# Nanobody designs against Gemella Mini-ribonuclease 3

Target, Mini-ribonuclease 3 from Gemella: MEKAITFKFTEKNFDNPKQMQALTLAYIGDSIYDIISREYIMKHHLGKINDLHHTVSTIVSARAQARFMMYLLEENFLTEEEKKIYNRAKNQKNNSKAKNSSIMEYKLATGLEAVFGYLYLEKNFERLEEMFNHIIKFYEKKQ

Starting nanobody, numbered sequentially along the chain: DVQLQASGGGSVQAGGSLRLSCVASQNIYSLISLGWYRQVPGSQRERVALIVDGAILYAGSVEGRFTISRDNAKNSIYLQMNNLKPEDSAVYYCRARDTNEYWGQGTQVTVSS

Computed backbone of the complex, before any changes:
Amino acid sequence: MEKAITFKFTEKNFDNPKQMQALTLAYIGDSIYDIISREYIMKHHLGKINDLHHTVSTIVSARAQARFMMYLLEENFLTEEEKKIYNRAKNQKNNSKAKNSSIMEYKLATGLEAVFGYLYLEKNFERLEEMFNHIIKFYEKKQ
Amino acid sequence: DVQLQASGGGSVQAGGSLRLSCVASQNIYSLISLGWYRQVPGSQRERVALIVDGAILYAGSVEGRFTISRDNAKNSIYLQMNNLKPEDSAVYYCRARDTNEYWGQGTQVTVSS
């Protein structure tokens, strides 16, 4: 990988993303997944802004993320370390109710976001792109 | 907690057909991944067929011969097994997955040459 996204304001790596709290990983992972998804949509689905918002929701919603996470799990796509991150995230106690999703969808979606957050903080952009591309293959097959 | 009951196993000669059924204790709309696994003694359970959010995945060894389907009104999934071979002999388990895995009790399929 000759090119990677570099943010000037954060040149230091985090010391040990593996040991970060899973919900903290999901916190940043939510944003990273959202940005990547929006860039994908802009590149492949040019249209009016209302069409972009609708299309994005089919990829970034908790319901969509839960189904993508299930697909990754059933394909054994995750590395052992990524599985550990996922498991910690889905097992976190959380009293919040997801508005339009079940508790199970919320846990699966949080797991996906935690894995994306982990890969981002590790600066493993090659794996991050690989994982997103695999998700998109599944998404496009269903369209 | 999801409870699953599999049935429809039996003995058949090679080339024959069987249809397995699995009934869930709750609405299967809420279960993202549903399917069938099989196991011979001394081996790990292996995937046979899955429905994941409407997408169907088959093991290569059964593709074209087995068909998985679902009936949401009956909270059931099915496995139609055609052109059965002796190597298909195993205990067949239905399985559902969300954040946990739920397994049915197995049903024996025996295919004689």
């Amino acid at each position: 990988m000759e090119k990677a996204i570099t943010f000037k304001f954060t040149e230091k790596n985090f010391d040990n993303p593996k040991q970060m709290q899973a919900l903290t990983l999901a916190y940043i992972g939510d944003s990273i997944y959202d940005i990547i998804s929006r860039e994908y949509i802009m590149k492949h689905h040019l249209g009016k802004i209302n069409d972009l918002h609708h299309t994005v929701s089919t990829i970034v919603s908790a319901r969509a993320q839960a189904r993508f996470m299930m697909y990754l799990l059933e394909e054994n796509f995750l590395t052992e370390e990524e599985k550990k991150i996922y498991n910690r995230a889905k097992n976190q106690k959380n009293n919040s109710k997801a508005k339009n999703s079940s508790i199970m969808e919320y846990k699966l979606a949080t797991g996906l976001e935690a894995v994306f957050g982990y890969l981002y903080l590790e600066k493993n952009f090659e794996r991050l792109e690989e994982m997103f591309n695999h998700i998109i293959k599944f998404y496009e097959k269903k369209q | 907690d999801v409870q699953l009951q599999a049935s429809g196993g039996g003995s058949v000669q090679a080339g024959g057909s069987l249809r397995l059924s699995c009934v869930a204790s709750q609405n299967i709309y809420s279960l993202i991944s549903l399917g069938w696994y099989r196991q011979v003694p001394g081996s790990q359970r292996e995937r046979v067929a899955l429905i994941v959010d409407g997408a169907i995945l088959y093991a290569g060894s059964v593709e074209g011969r087995f068909t998985i389907s679902r009936d949401n009104a009956k909270n059931s999934i099915y496995l139609q097994m055609n052109n059965l071979k002796p190597e298909d002999s195993a205990v067949y388990y239905c399985r559902a997955r969300d954040t946990n895995e739920y397994w049915g009790q197995g049903t024996q399929v025996t295919v004689s040459s």

All structures and binding changes described here are predictions, not measurements.

## p.Ser33Arg/p.Arg95His/p.Arg97His/p.Asp98Gln

The predicted effect on binding, judged against the starting nanobody, is a large reduction. Originally, binder Ser33 (CDR1) hydrogen-bonds to target Glu74, while Arg95 and Arg97 (CDR3) form salt bridges with it. The variant has no reliable pose, plausibly because mostly uncharged histidines replace those arginines and a bulky residue replaces the serine.

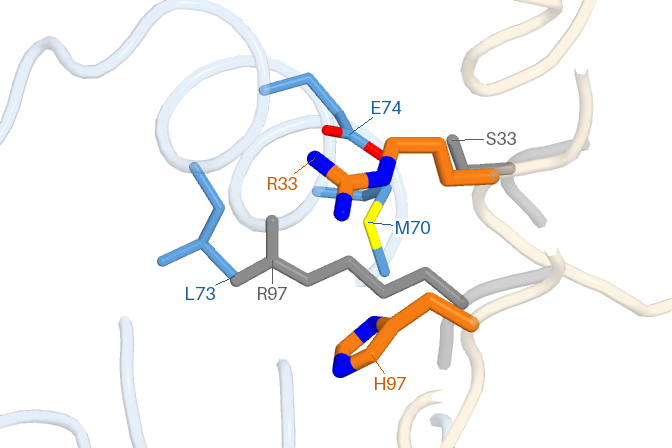
p.Ser33Arg/p.Arg97His overlaid on the earlier pose near target Met70 and Glu74, with old side chains gray, new ones orange and target residues blue. Only one of the repeated predictions is pictured each time, with dashes for its possible hydrogen bonds; a bond that most other predictions lack is treated as absent in the text.

## p.Leu50Ile/p.Asp53Glu/p.Asp98Phe/p.Thr99Asn

The modelled grip neither tightens nor loosens appreciably, though the pose changes. In CDR2, Asp53 pairs with target Arg67 and Lys142, whereas Glu53 pairs with Lys90. Ile50 keeps leucine's contact with target Glu74, but positions 98 and 99 lose their steady contacts, including Met104. The new salt bridge may offset the losses. The starting nanobody remains the working design.

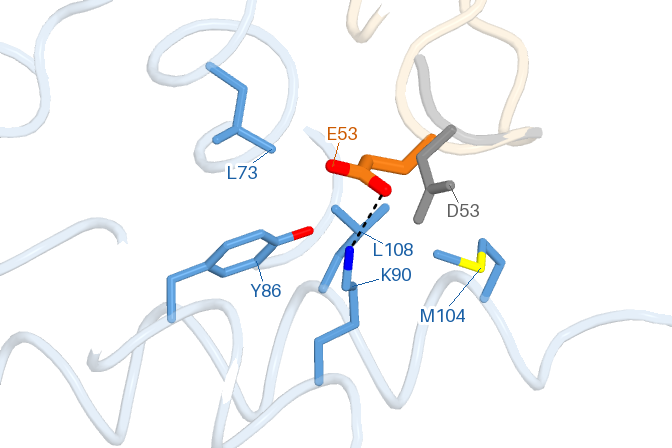
p.Asp53Glu near target Tyr86, Lys90 and Leu108, with the old binder overlaid on the new pose.

## p.Ser30Asp/p.Val52Ile/p.Thr99Leu

After these mutations, the binder is predicted to bind tighter. Binder Ile52 extends valine's contact with target Met70 to Tyr71, Glu74 and Phe138. Leu99 offers a greasier surface to threonine's partners, target Lys90, Met104, Lys107 and Leu108, and Asp30 newly touches Ser101. Fuller hydrophobic packing may outweigh a lost backbone hydrogen bond from binder Asp53 to target Lys142. All three mutations enter the working design.

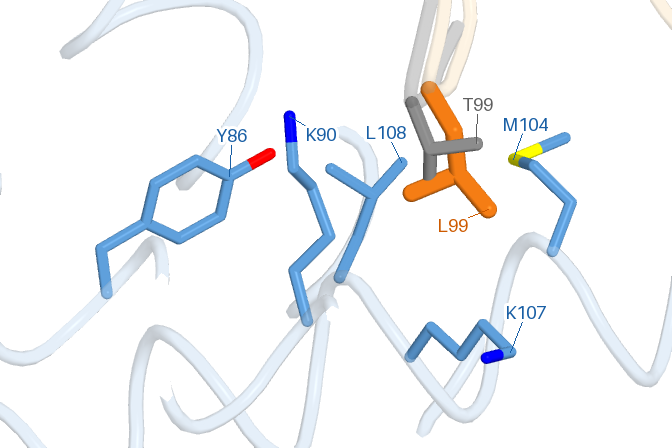
p.Thr99Leu among target Lys90, Met104, Lys107 and Leu108.

## p.Asp53Asn

Here p.Asp53Asn lowers predicted binding. The neutral amide gives up salt bridges to target Arg67 and Lys142, and the binder residue instead hydrogen-bonds with Arg63, Arg67 and Glu105. These bonds apparently do not repay the lost charge pairing, so Asp53 stays.

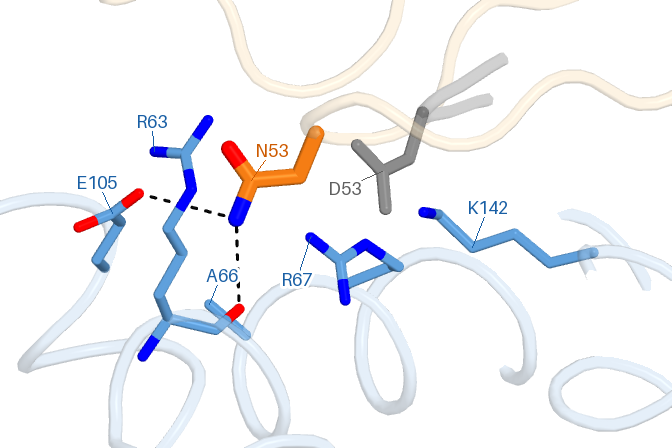
p.Asp53Asn near target Arg63, Arg67, Glu105 and Lys142.

## p.Ile52Asn/p.Ile56Trp/p.Arg95His/p.Leu99Trp

Against the working design, the computed effect is a steep drop in binding, and no dependable pose emerges. Binder Asn52 turns a hydrophobic contact polar, His95 removes a charged partner of target Glu74, and Trp99 adds bulk where leucine fits. Any of these could contribute; binder Ile56 has no steady contact to lose.

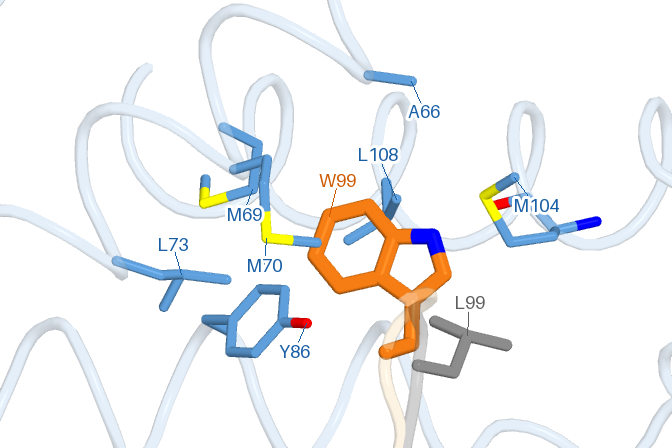
p.Leu99Trp overlaid on the earlier pose near target Tyr86, Met104 and Leu108.

## p.Tyr29Ala/p.Leu50Phe/p.Arg95Asp/p.Asp98Asn

This variant's predicted grip loosens greatly. Binder Asp95 puts a negative charge beside target Glu74, probably turning attraction into repulsion, and Ala29 loses tyrosine's hydrogen bond to target Arg63. Binder Phe50 and Asn98 retain their predecessors' contacts with target Glu74 and Met104, respectively.

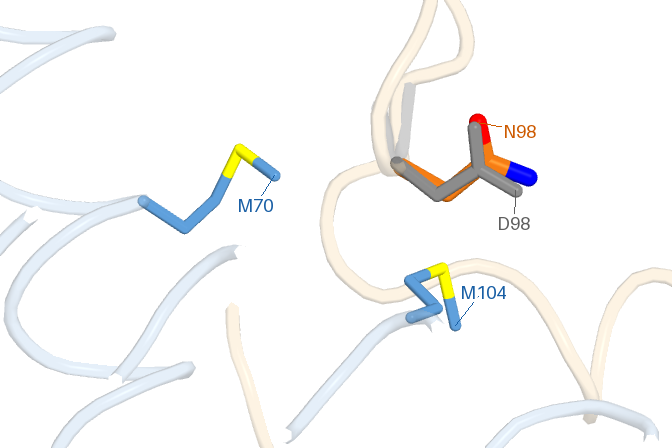
p.Asp98Asn near target Met70 and Met104.

## p.Leu50Phe

After p.Leu50Phe alone, the binder is expected to bind more loosely. Both side chains rest against target Glu74, so the contacts do not explain the decline. A rigid ring may fit this spot less well than an aliphatic chain. Leu50 stays.

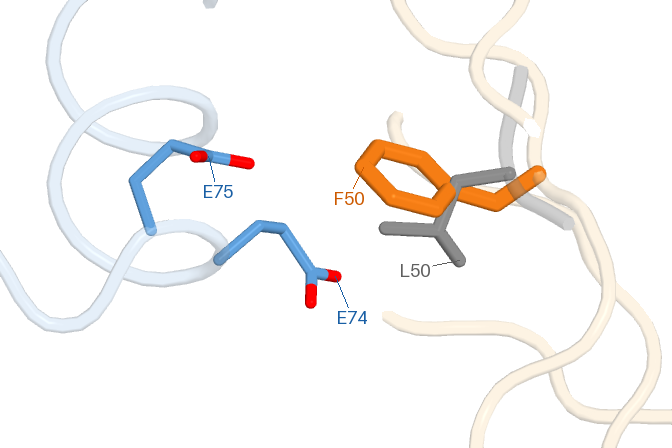
p.Leu50Phe beside target Glu74 and Glu75.

## p.Ile32Leu/p.Arg97Gln/p.Asp98Thr

Here the mutations sharply lower predicted binding. Binder Gln97 still touches target Met70 but cannot form arginine's salt bridge with Glu74, and binder Ser33 loses its hydrogen bond to the same glutamate. Leu32 trades target Arg67 for Leu108, while Thr98 stays against Met104. Weaker anchoring at Glu74 is a likely cause.

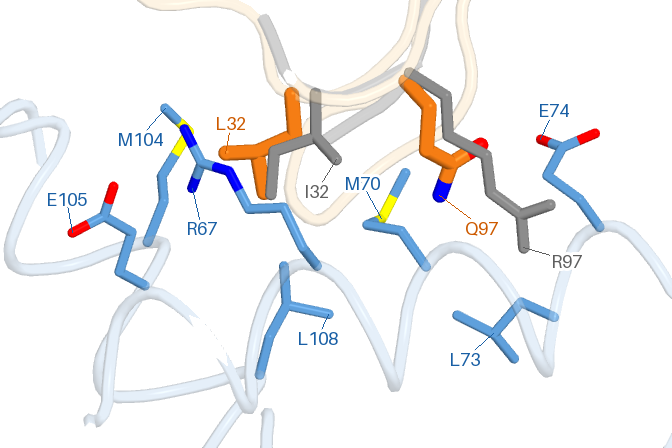
p.Ile32Leu/p.Arg97Gln near target Arg67, Met70, Glu74 and Leu108.

## p.Ser33Thr/p.Ile52Val/p.Arg97Tyr/p.Leu99Phe

The predicted effect, relative to the working design, is a large loss of binding, with the pose left uncertain. Binder Tyr97 cannot form a salt bridge with target Glu74, and Val52 reverts to a smaller side chain. Thr33 and Phe99 add bulk at existing contacts. Their individual effects cannot be separated.

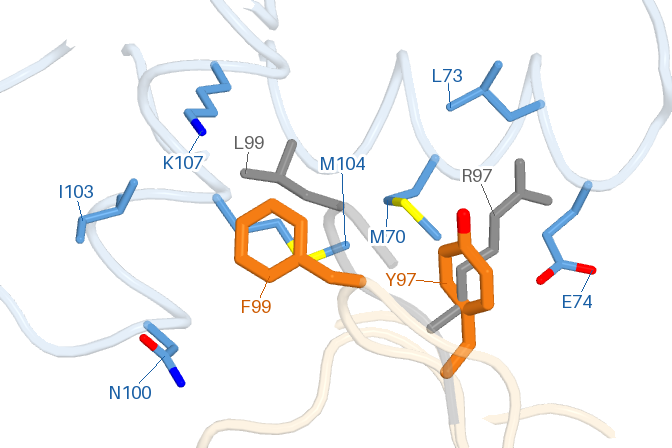
p.Leu99Phe/p.Arg97Tyr near target Met70, Glu74, Met104 and Lys107.

## p.Asp30Gly/p.Arg97Gln/p.Asp98Thr

The computed grip of this variant loosens markedly. Binder Gly30 only grazes target Ser101, Thr98 keeps Met104, and Gln97 again lacks the Glu74 salt bridge. This time binder Ser33 keeps its hydrogen bond, which points toward Arg97's charge, although the accompanying mutations may contribute.

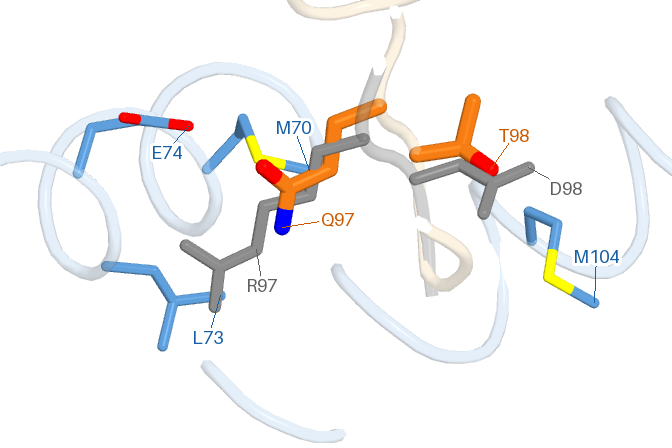
p.Arg97Gln/p.Asp98Thr near target Met70, Glu74 and Met104.

## p.Ala55Val

After p.Ala55Val, the binder likely binds tighter, according to the prediction. In CDR2, valine keeps alanine's contacts with target Phe138 and Lys142 and also reaches Lys141, plausibly covering more of the ring and the lysines' hydrocarbon stems. Binder Arg47, in the framework, gains a salt bridge with target Glu74, and Arg97 now packs against it too. Val55 joins the working design.

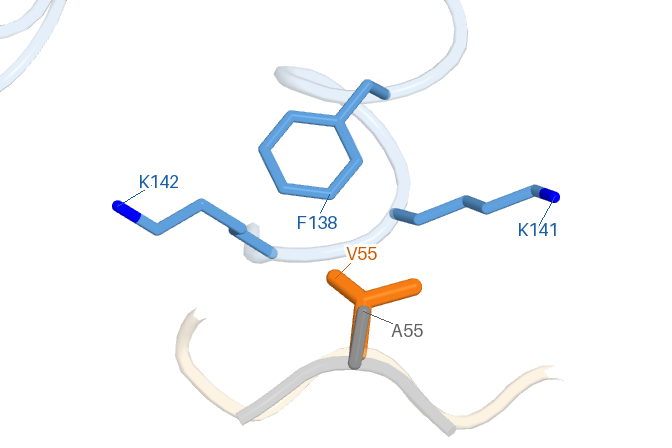
p.Ala55Val beside target Phe138, Lys141 and Lys142.

## p.Ile32Thr/p.Ser33Leu/p.Leu99Tyr

Here the mutations lower modelled binding substantially. Binder Leu33 lacks serine's hydroxyl for bonding to target Glu74, and Thr32 keeps Met70 but loses Arg67 and Met104. Tyr99 leaves target Lys90, Lys107 and Leu108, touching only Ser101 and Met104. Binder Tyr37 gains a hydrogen bond to Glu74, apparently too little to offset these losses and that of Arg47's salt bridge.

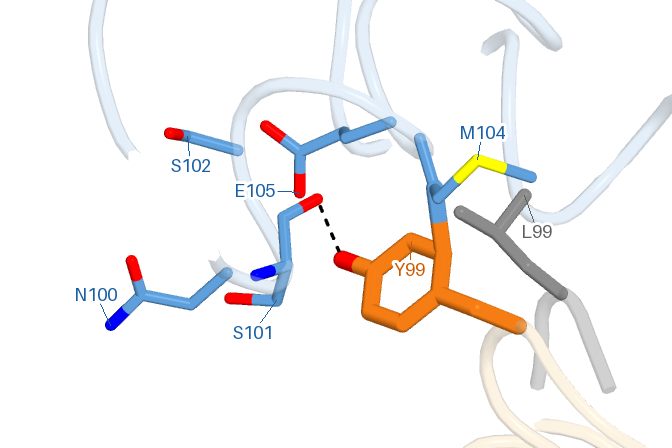
p.Leu99Tyr near target Ser101 and Met104, with the old binder overlaid on the new pose.

## p.Leu31Phe/p.Ile32Ala/p.Leu57Phe/p.Asp98Gly

Judged against the working design, the predicted effect on binding is an improvement. Binder Phe57 extends leucine's contact with target Tyr71 to Phe138 and Lys141, and the smaller Ala32 still packs against Met70 and Met104. Phe31 and Gly98 only brush the target. Binder Tyr29 loses its hydrogen bond to target Arg63, and Asp53 its salt bridge to Arg67. Added aromatic packing may explain the gain, but no mutation is isolated. All four are carried forward.

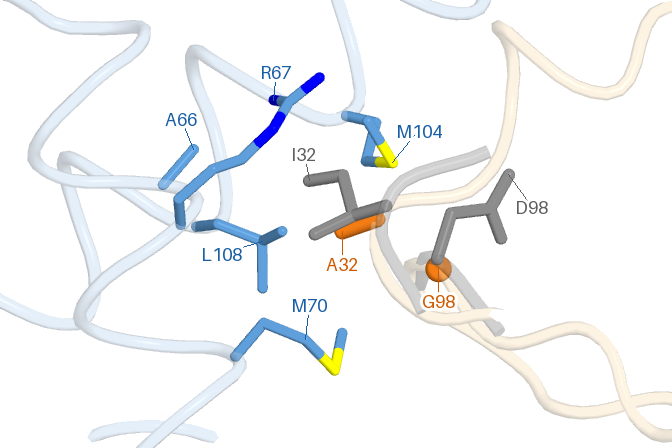
p.Ile32Ala/p.Asp98Gly near target Arg67, Met70 and Met104.

## p.Ser33Lys

The predicted grip of the p.Ser33Lys variant loosens drastically, leaving no trustworthy pose. Although lysine complements the charge of target Glu74, binder Ser33 already sits against Met70 and Glu74, probably with little room to spare. Crowding would also fit the designs with arginine, threonine or leucine here.

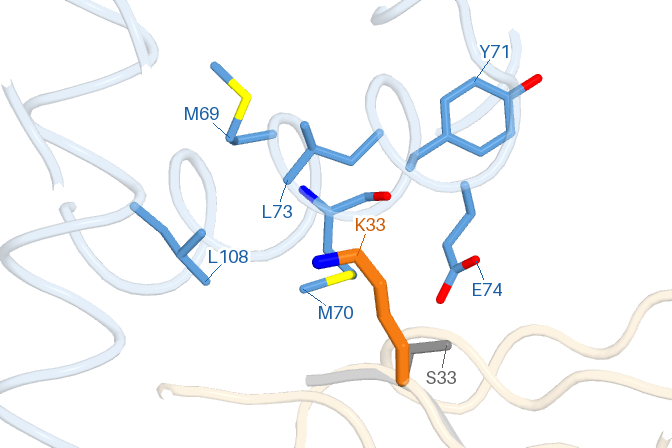
p.Ser33Lys overlaid on the earlier pose near target Met70, Leu73 and Glu74.

## p.Phe31Tyr/p.Asp53Ser/p.Arg95His

After these mutations, the binder is expected to bind far more loosely. Binder Ser53 loses the salt bridge with target Lys142, and His95 makes only a glancing contact with Glu74. Tyr31, like phenylalanine, stays marginal. The missing charge pairs probably account for the decline, and the working design is unchanged.

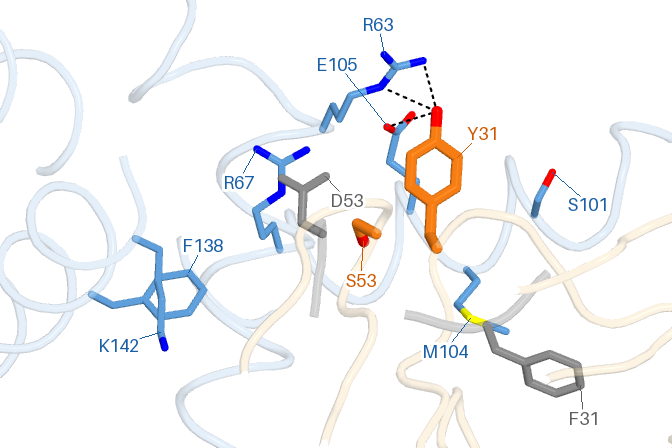
p.Asp53Ser/p.Phe31Tyr near target Arg67, Met104 and Lys142.

## The resulting design

The best design carries p.Ser30Asp/p.Leu31Phe/p.Ile32Ala/p.Val52Ile/p.Ala55Val/p.Leu57Phe/p.Asp98Gly/p.Thr99Leu. It is predicted to bind far better than the starting nanobody, through a confidently modelled interface.

Final sequence: DVQLQASGGGSVQAGGSLRLSCVASQNIYDFASLGWYRQVPGSQRERVALIIDGVIFYAGSVEGRFTISRDNAKNSIYLQMNNLKPEDSAVYYCRARGLNEYWGQGTQVTVSS

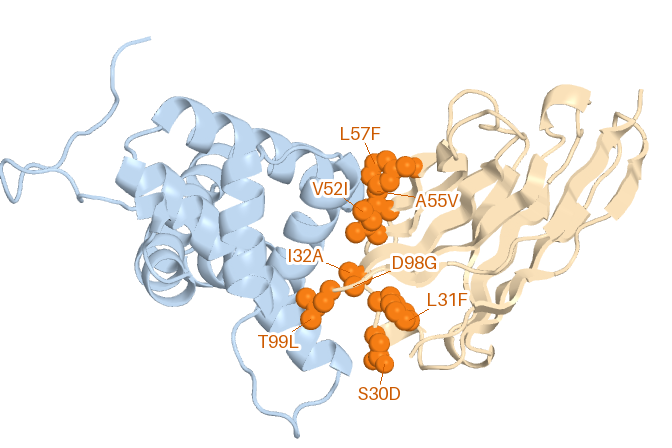
The whole final complex, with the target pale blue, the binder pale orange and side chains that differ from the start as orange spheres.

## What the target wants from a binder

The predictions favor surrounding target Glu74 with binder Arg47, Arg95 and Arg97, plus a small hydrogen-bonding serine at position 33. An acidic residue at binder position 53 suits target Lys142.

Around these polar anchors, they favor hydrophobic packing. Binder Ile52, Val55 and Phe57 together cover target Met70, Tyr71, Phe138, Lys141 and Lys142. Binder Leu99 lies among target Lys90, Met104, Lys107 and Leu108, and alanine suffices at position 32. Of the retained mutations, only Val55 shows its predicted benefit alone.

The predictions argue against enlarging binder Ser33, neutralizing Asp53 or putting phenylalanine at position 50, each supported by a single-mutation design. They also disfavor replacing Arg95 or Arg97 and placing aromatics at position 99, though that evidence comes only from combinations.